User: The surface of the YbjN domain-containing protein from Planctomycetia mixes greasy, polar and charged groups, so a binder must bury the first without stranding the others away from water. I am starting from a 79-residue minibinder.

Target: MTAAYEELIHLLDEREIGYSASDDQAIRTDLRGEVGTYRIVAKVETEVDLFQVFGYSPLRVPEGCRPAIAEAVARANYGLRLGKFELDLDDGELRFQMAQILTFDTVGEDAIDRMIGTAINMLDMYLPAFLSVIYANELPKDAVGRVESACRRPSQTEGEDPEAGE

Starting binder: DFEDDDESFEDFYEKFEELRELFEKVFENNEPYHGLDEEELEEFFEQFEEYFEEMFESGSPKAIEILEEFIEALKRKLQ

Expert: All the structures and binding outcomes here are computed, not measured. The starting design has no reliably predicted position on the target, and each trial is compared with the best design so far.

User: Would L19I/H34K bind better or worse?

Expert: Neither; it is predicted to be about the same. Swapping leucine for its isomer in helix 1 and putting lysine in the loop leaves the binder without a clear pose, so the starting design stays.

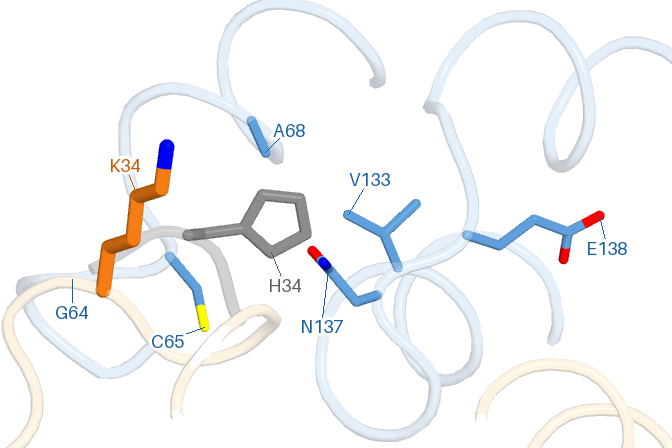
H34K near target G64, C65 and N137, with the old side chain gray, the new one orange and target residues blue. Here and below, any dashes link polar atoms that lie close in one sampled model; the text follows the consensus of the predictions, so the two can differ.

User: Is there any binding penalty from G59Y/A73I?

Expert: None; the prediction is a bonus, and both carry forward. The binder now settles into a pose, with I73 in helix 3 against target A136 and E138. Isoleucine plausibly offers nonpolar surface that alanine lacks. Y59, in a loop, makes no lasting contact, though an indirect role is possible.

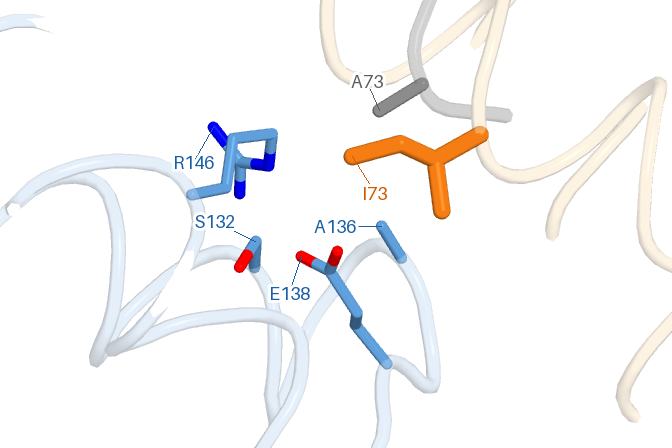
A73I with target S132, A136, E138 and R146.

User: Briefly, L41V/K77M and binding?

Expert: It impairs predicted binding, and the pose becomes uncertain. K77 in helix 3 hydrogen-bonds to the backbone of target N137, which a methionine side chain cannot do. That may be the cost, since L41 in helix 2 has no consistent contact. Both are dropped.

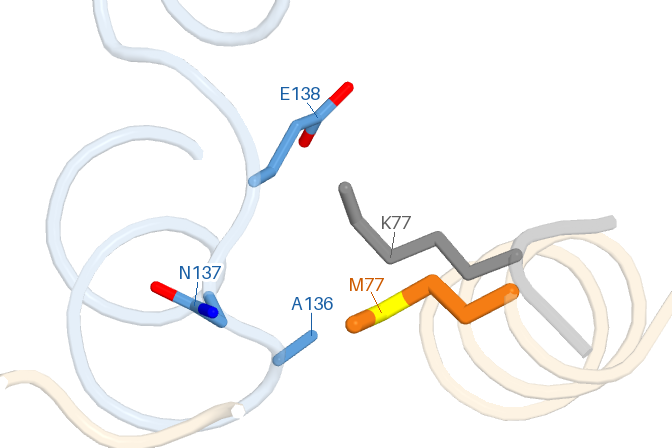
K77M with target A136, N137 and E138.

User: Does L41Q/F45V/F48K strengthen the binder's hold?

Expert: No, modelled binding weakens and the pose dissolves, so the trial is set aside. In helix 2, F45 and F48 both lean on target Y135, and F48 also reaches L131. Shrinking one and putting a charge in place of the other probably suits this greasy patch poorly.

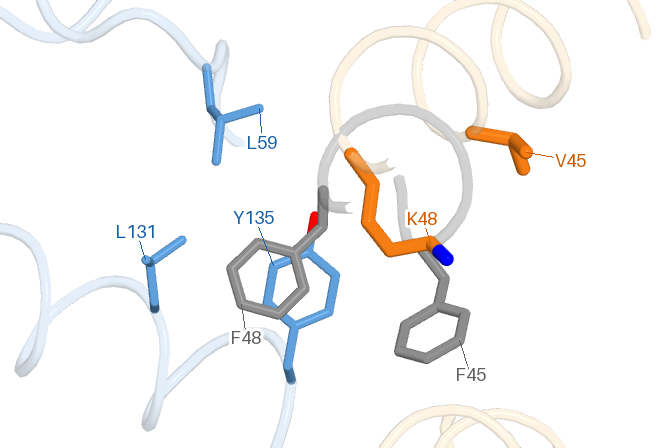
F48K and F45V with target L59, L131 and Y135.

User: Does binding get worse or better with F45Y/F48L?

Expert: Most likely neither, by the prediction, so neither is kept. Y45 leaves target Y135, while L48 keeps it but loses L131. New hydrogen bonds from binder E40 and Q47 to the target backbone may compensate.

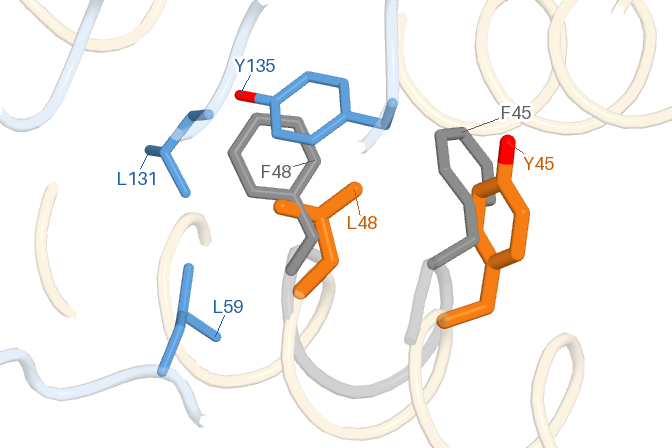
F48L and F45Y with target L59, L131 and Y135.

User: I only have budget for improvements. Does G35H/S58E qualify?

Expert: It doesn't; predicted binding is flat. E58, at the end of helix 2, adds a salt bridge to serine's contact with target R32, and H35 in the loop grazes target G64. But binder Y51 slips off target V35 and G36, perhaps cancelling the gain.

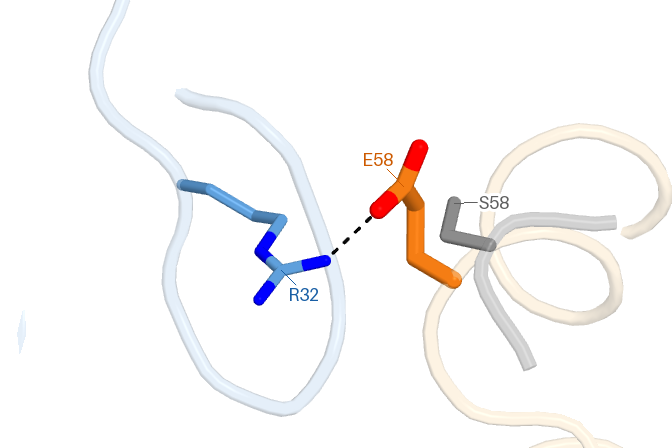
S58E with target R32.

User: Would G35E/F48V/I66M bind better or worse?

Expert: About the same in the model, so again nothing changes. E35 only brushes target G64, and V48 keeps Y135 but gives up L131. M66 in helix 3 retains target P128 while trading V35 for L131. This looks like an even exchange of nonpolar contacts.

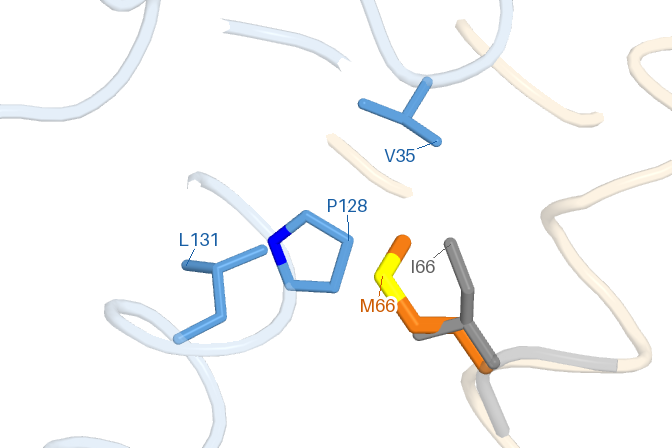
I66M with target V35, P128 and L131.

User: Any binding penalty from F44I/Y51F?

Expert: None; binding is predicted to improve, and both helix 2 substitutions stay. F51 loses tyrosine's hydrogen bond to the target V35 backbone but still nestles among V35, G36, P58, L59, L127 and L131. Such a nonpolar pocket may prefer a ring without a hydroxyl. I44 keeps target P62 and Y135 while losing I134, and its share of the gain is unknown.

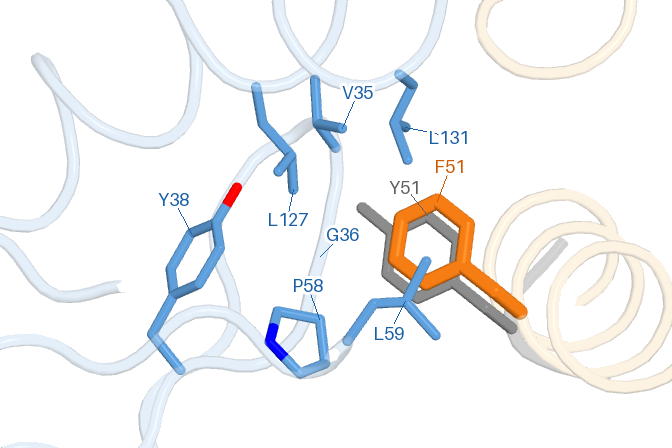
Y51F with target V35, G36, P58, L59, L127 and L131.

User: What does P32K/K62L do to binding?

Expert: It improves it in the prediction, and both are kept. Where the loop's proline has no steady partner, K32 hydrogen-bonds to the target V133 backbone and to N137. In helix 3, K62 just skims target E34, whereas L62 rests against E34 and V35. Either the polar or the nonpolar addition could help.

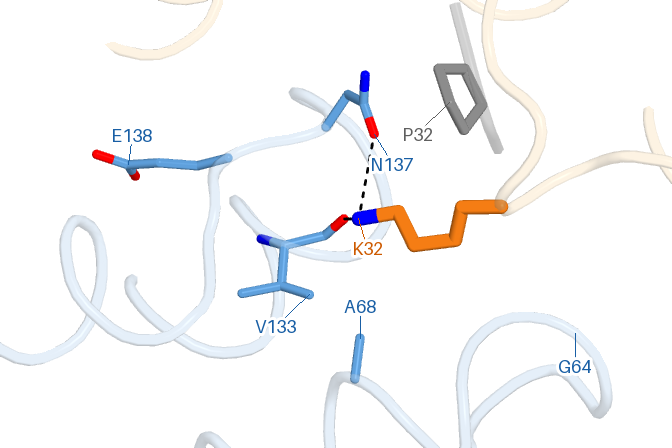
P32K with target G64, V133 and N137.

User: Does F48L/E69T/K77N strengthen the hold?

Expert: Yes, computed binding strengthens, and all three carry forward. N77 hydrogen-bonds to the backbone of both target A136 and N137, where lysine reaches only N137. A short amide may suit this helix end, whose backbone groups need partners. The gain comes even though L48 loses target L131 and T69, in helix 3, gives up a salt bridge with target R146.

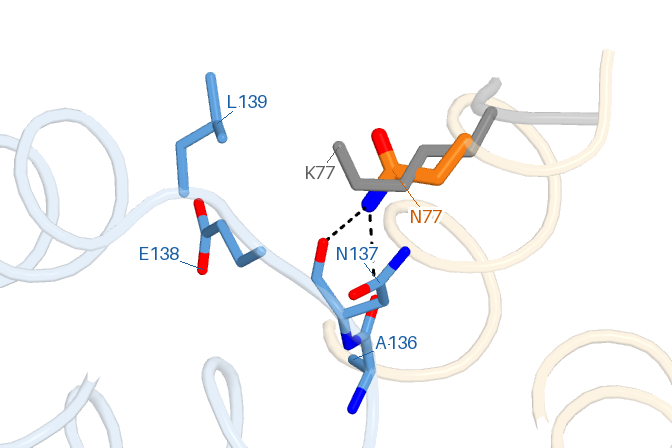
K77N with target A136, N137 and E138.

User: Is binding worse or better with K32Q/S58D?

Expert: Most likely worse, the model says, so both are discarded. Q32 lies against target G64 and C65 and makes a backbone hydrogen bond to G64, but lysine's bonds to V133 and N137 are gone. D58 gains a salt bridge with target R32, which apparently cannot make up the difference.

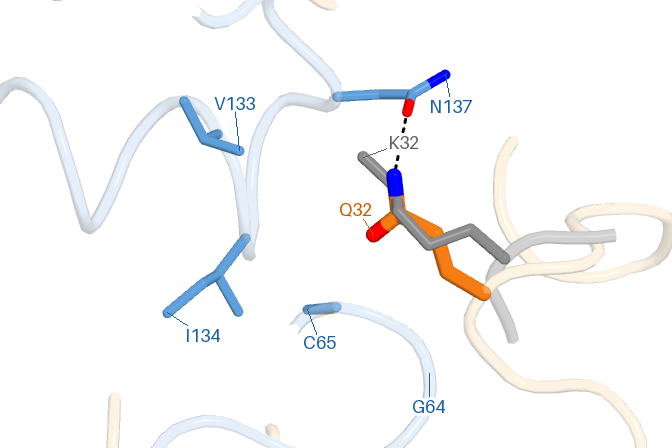
K32Q with target G64, C65, V133 and N137.

User: Is F51Y/E54R worth a place in my budget?

Expert: It isn't; predicted binding falls sharply. E54 in helix 2 forms a salt bridge with target R32 and a hydrogen bond with T37. R54 keeps neither and brings a like charge toward R32. Y51 regains its bond to the target V35 backbone but loses G36, so both substitutions may contribute.

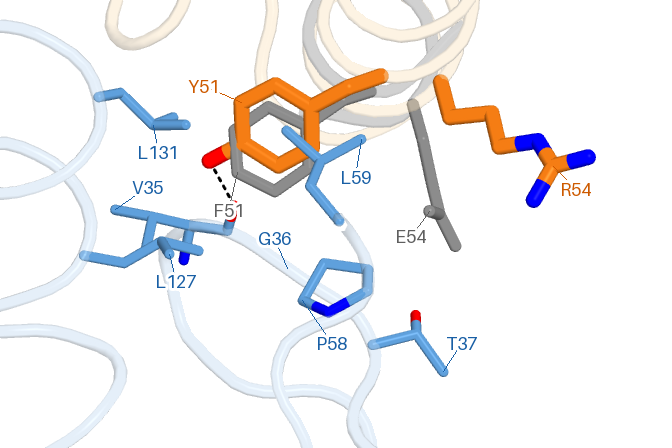
F51Y and E54R with target V35, G36, T37 and L131.

User: Would F23L/L48M/S58K bind better or worse?

Expert: Far worse in the prediction, with no dependable pose, so it is rejected. F23 in helix 1 and L48 both touch target Y135, and altering them together may loosen that cluster. K58 could also be repelled by target R32.

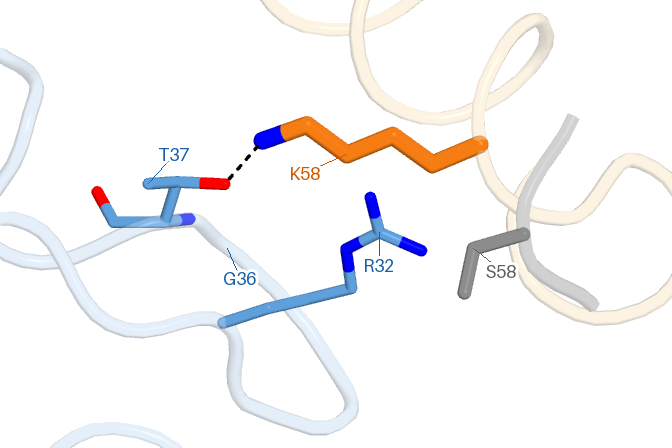
S58K with target R32, G36 and T37.

User: Any penalty from L48W/F70Y?

Expert: Yes, a large predicted one, so neither stays. W48 still meets target Y135. Y70 in helix 3 keeps phenylalanine's contacts with target L131, S132 and A136 and adds a hydrogen bond to the P128 backbone. The contacts don't explain the drop, though extra bulk may be hard to accommodate.

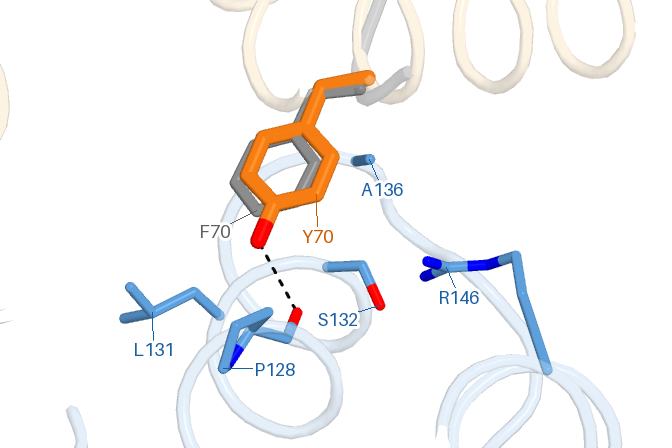
F70Y with target P128, L131, S132 and A136.

User: Briefly, Y33W/F51V/N77H?

Expert: It badly impairs modelled binding and is dropped. V51 reaches only target P58 and L59, leaving much of the pocket unfilled. In the loop, W33 touches target P62, C65 and I134 but loses tyrosine's hydrogen bond to the I134 backbone. H77 loses the bond to target A136. Any of these could matter.

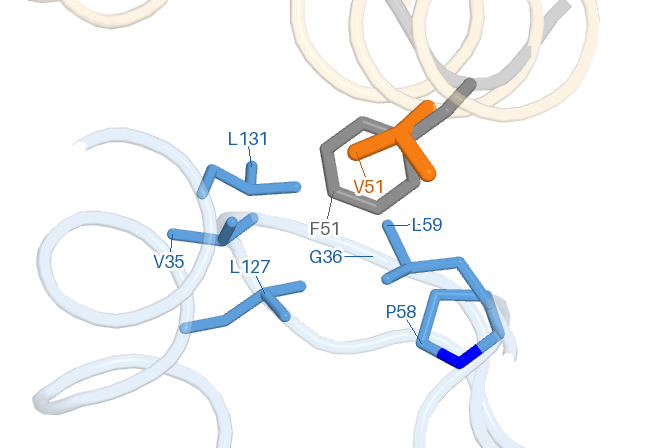
F51V with target V35, G36, P58, L59, L127 and L131.

User: Does K32L/F45Y/L74F tighten the hold?

Expert: No, predicted binding gets much weaker, so it is set aside. L32 has no side-chain donor and loses lysine's links to target C65, V133 and N137, while Y45 again leaves Y135. In helix 3, F74 adds target Y135 to leucine's contact with A136, apparently too little to compensate.

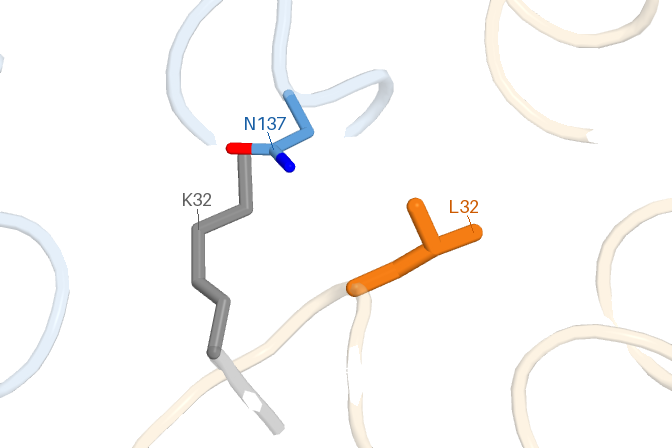
K32L near target N137, with the old binder laid onto the new pose.

User: Worse or better with E21A/S58F/L74Q?

Expert: Most likely better, by the prediction, and all three are kept. Serine hardly reaches target R32, whereas F58 lies against R32 and E34. An aromatic face can pair with arginine, which may explain the gain. Q74 keeps the contact with target A136, binder F70 picks up P128, and position 21 in helix 1 has no regular contact before or after.

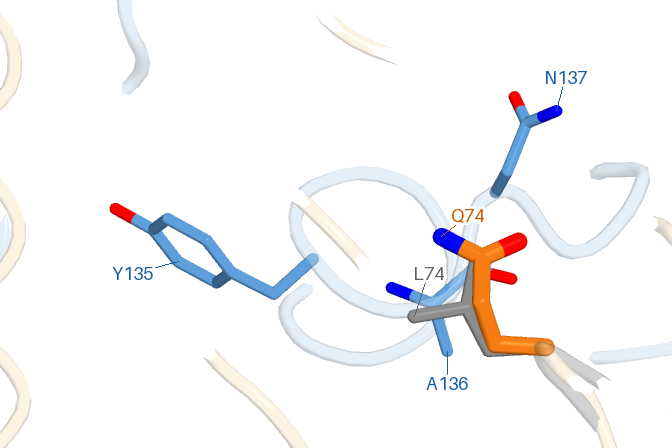
L74Q with target Y135, A136 and N137.

User: Does E54D/M55A/F70L qualify as an improvement?

Expert: It doesn't; computed binding goes down. D54 keeps the salt bridge to target R32 and the bond to T37 but no longer nestles against R32. Beside it, A55 only grazes target V35, which methionine covers, and L70 loses P128. Three smaller side chains probably leave a looser fit.

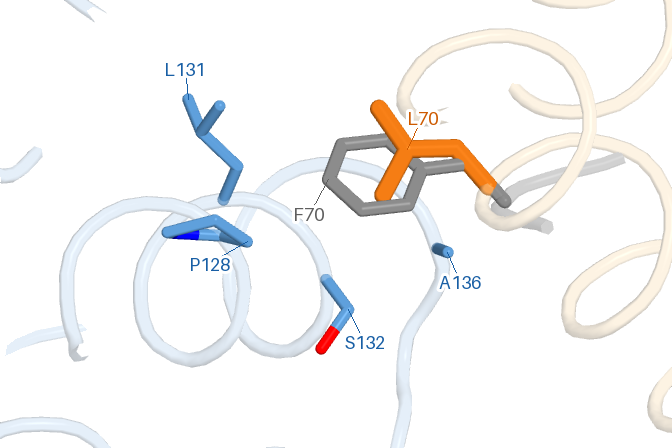
F70L with target P128, L131, S132 and A136.

User: Which design is best overall, and what does this target want?

Expert: The best is the one from the E21A/S58F/L74Q trial, which has a confidently modelled interface and is predicted to bind far better than the start.

Final binder: DFEDDDESFEDFYEKFEELRALFEKVFENNEKYHGLDEEELEEIFEQLEEFFEEMFEFYSPLAIEILETFIEIQKRNLQ

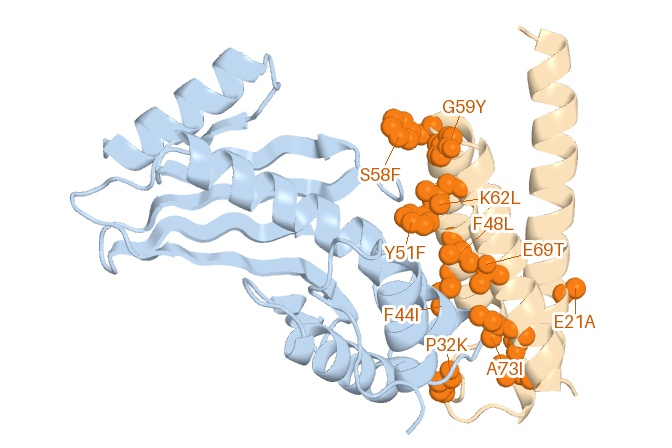
The final complex, with the target pale blue, the binder pale orange and side chains that differ from the start as orange spheres.

Because substitutions come in groups, single-position preferences are inferences. The predictions favor a nonpolar center: F51 in the pocket lined by target V35, P58, L59, L127 and L131, with M55 alongside; F70 across target P128, L131, S132 and A136; and I73 on A136 and E138. Binder F23, I44, F45 and L48 surround target Y135.

At the edges, they favor hydrogen-bond donors, with K32, Y33 and N77 reaching the backbone of target V133, I134, A136 and N137. Target R32 appears best served by a glutamate at binder position 54 and an aromatic ring at 58.

They disfavor designs that put positive charges near target R32, shrink or add a hydroxyl to F51 or F70, place lysine, methionine or tryptophan at 48, or lose the hydrogen bonds from K32 and N77. An added salt bridge or hydrogen bond is no guarantee of better predicted binding.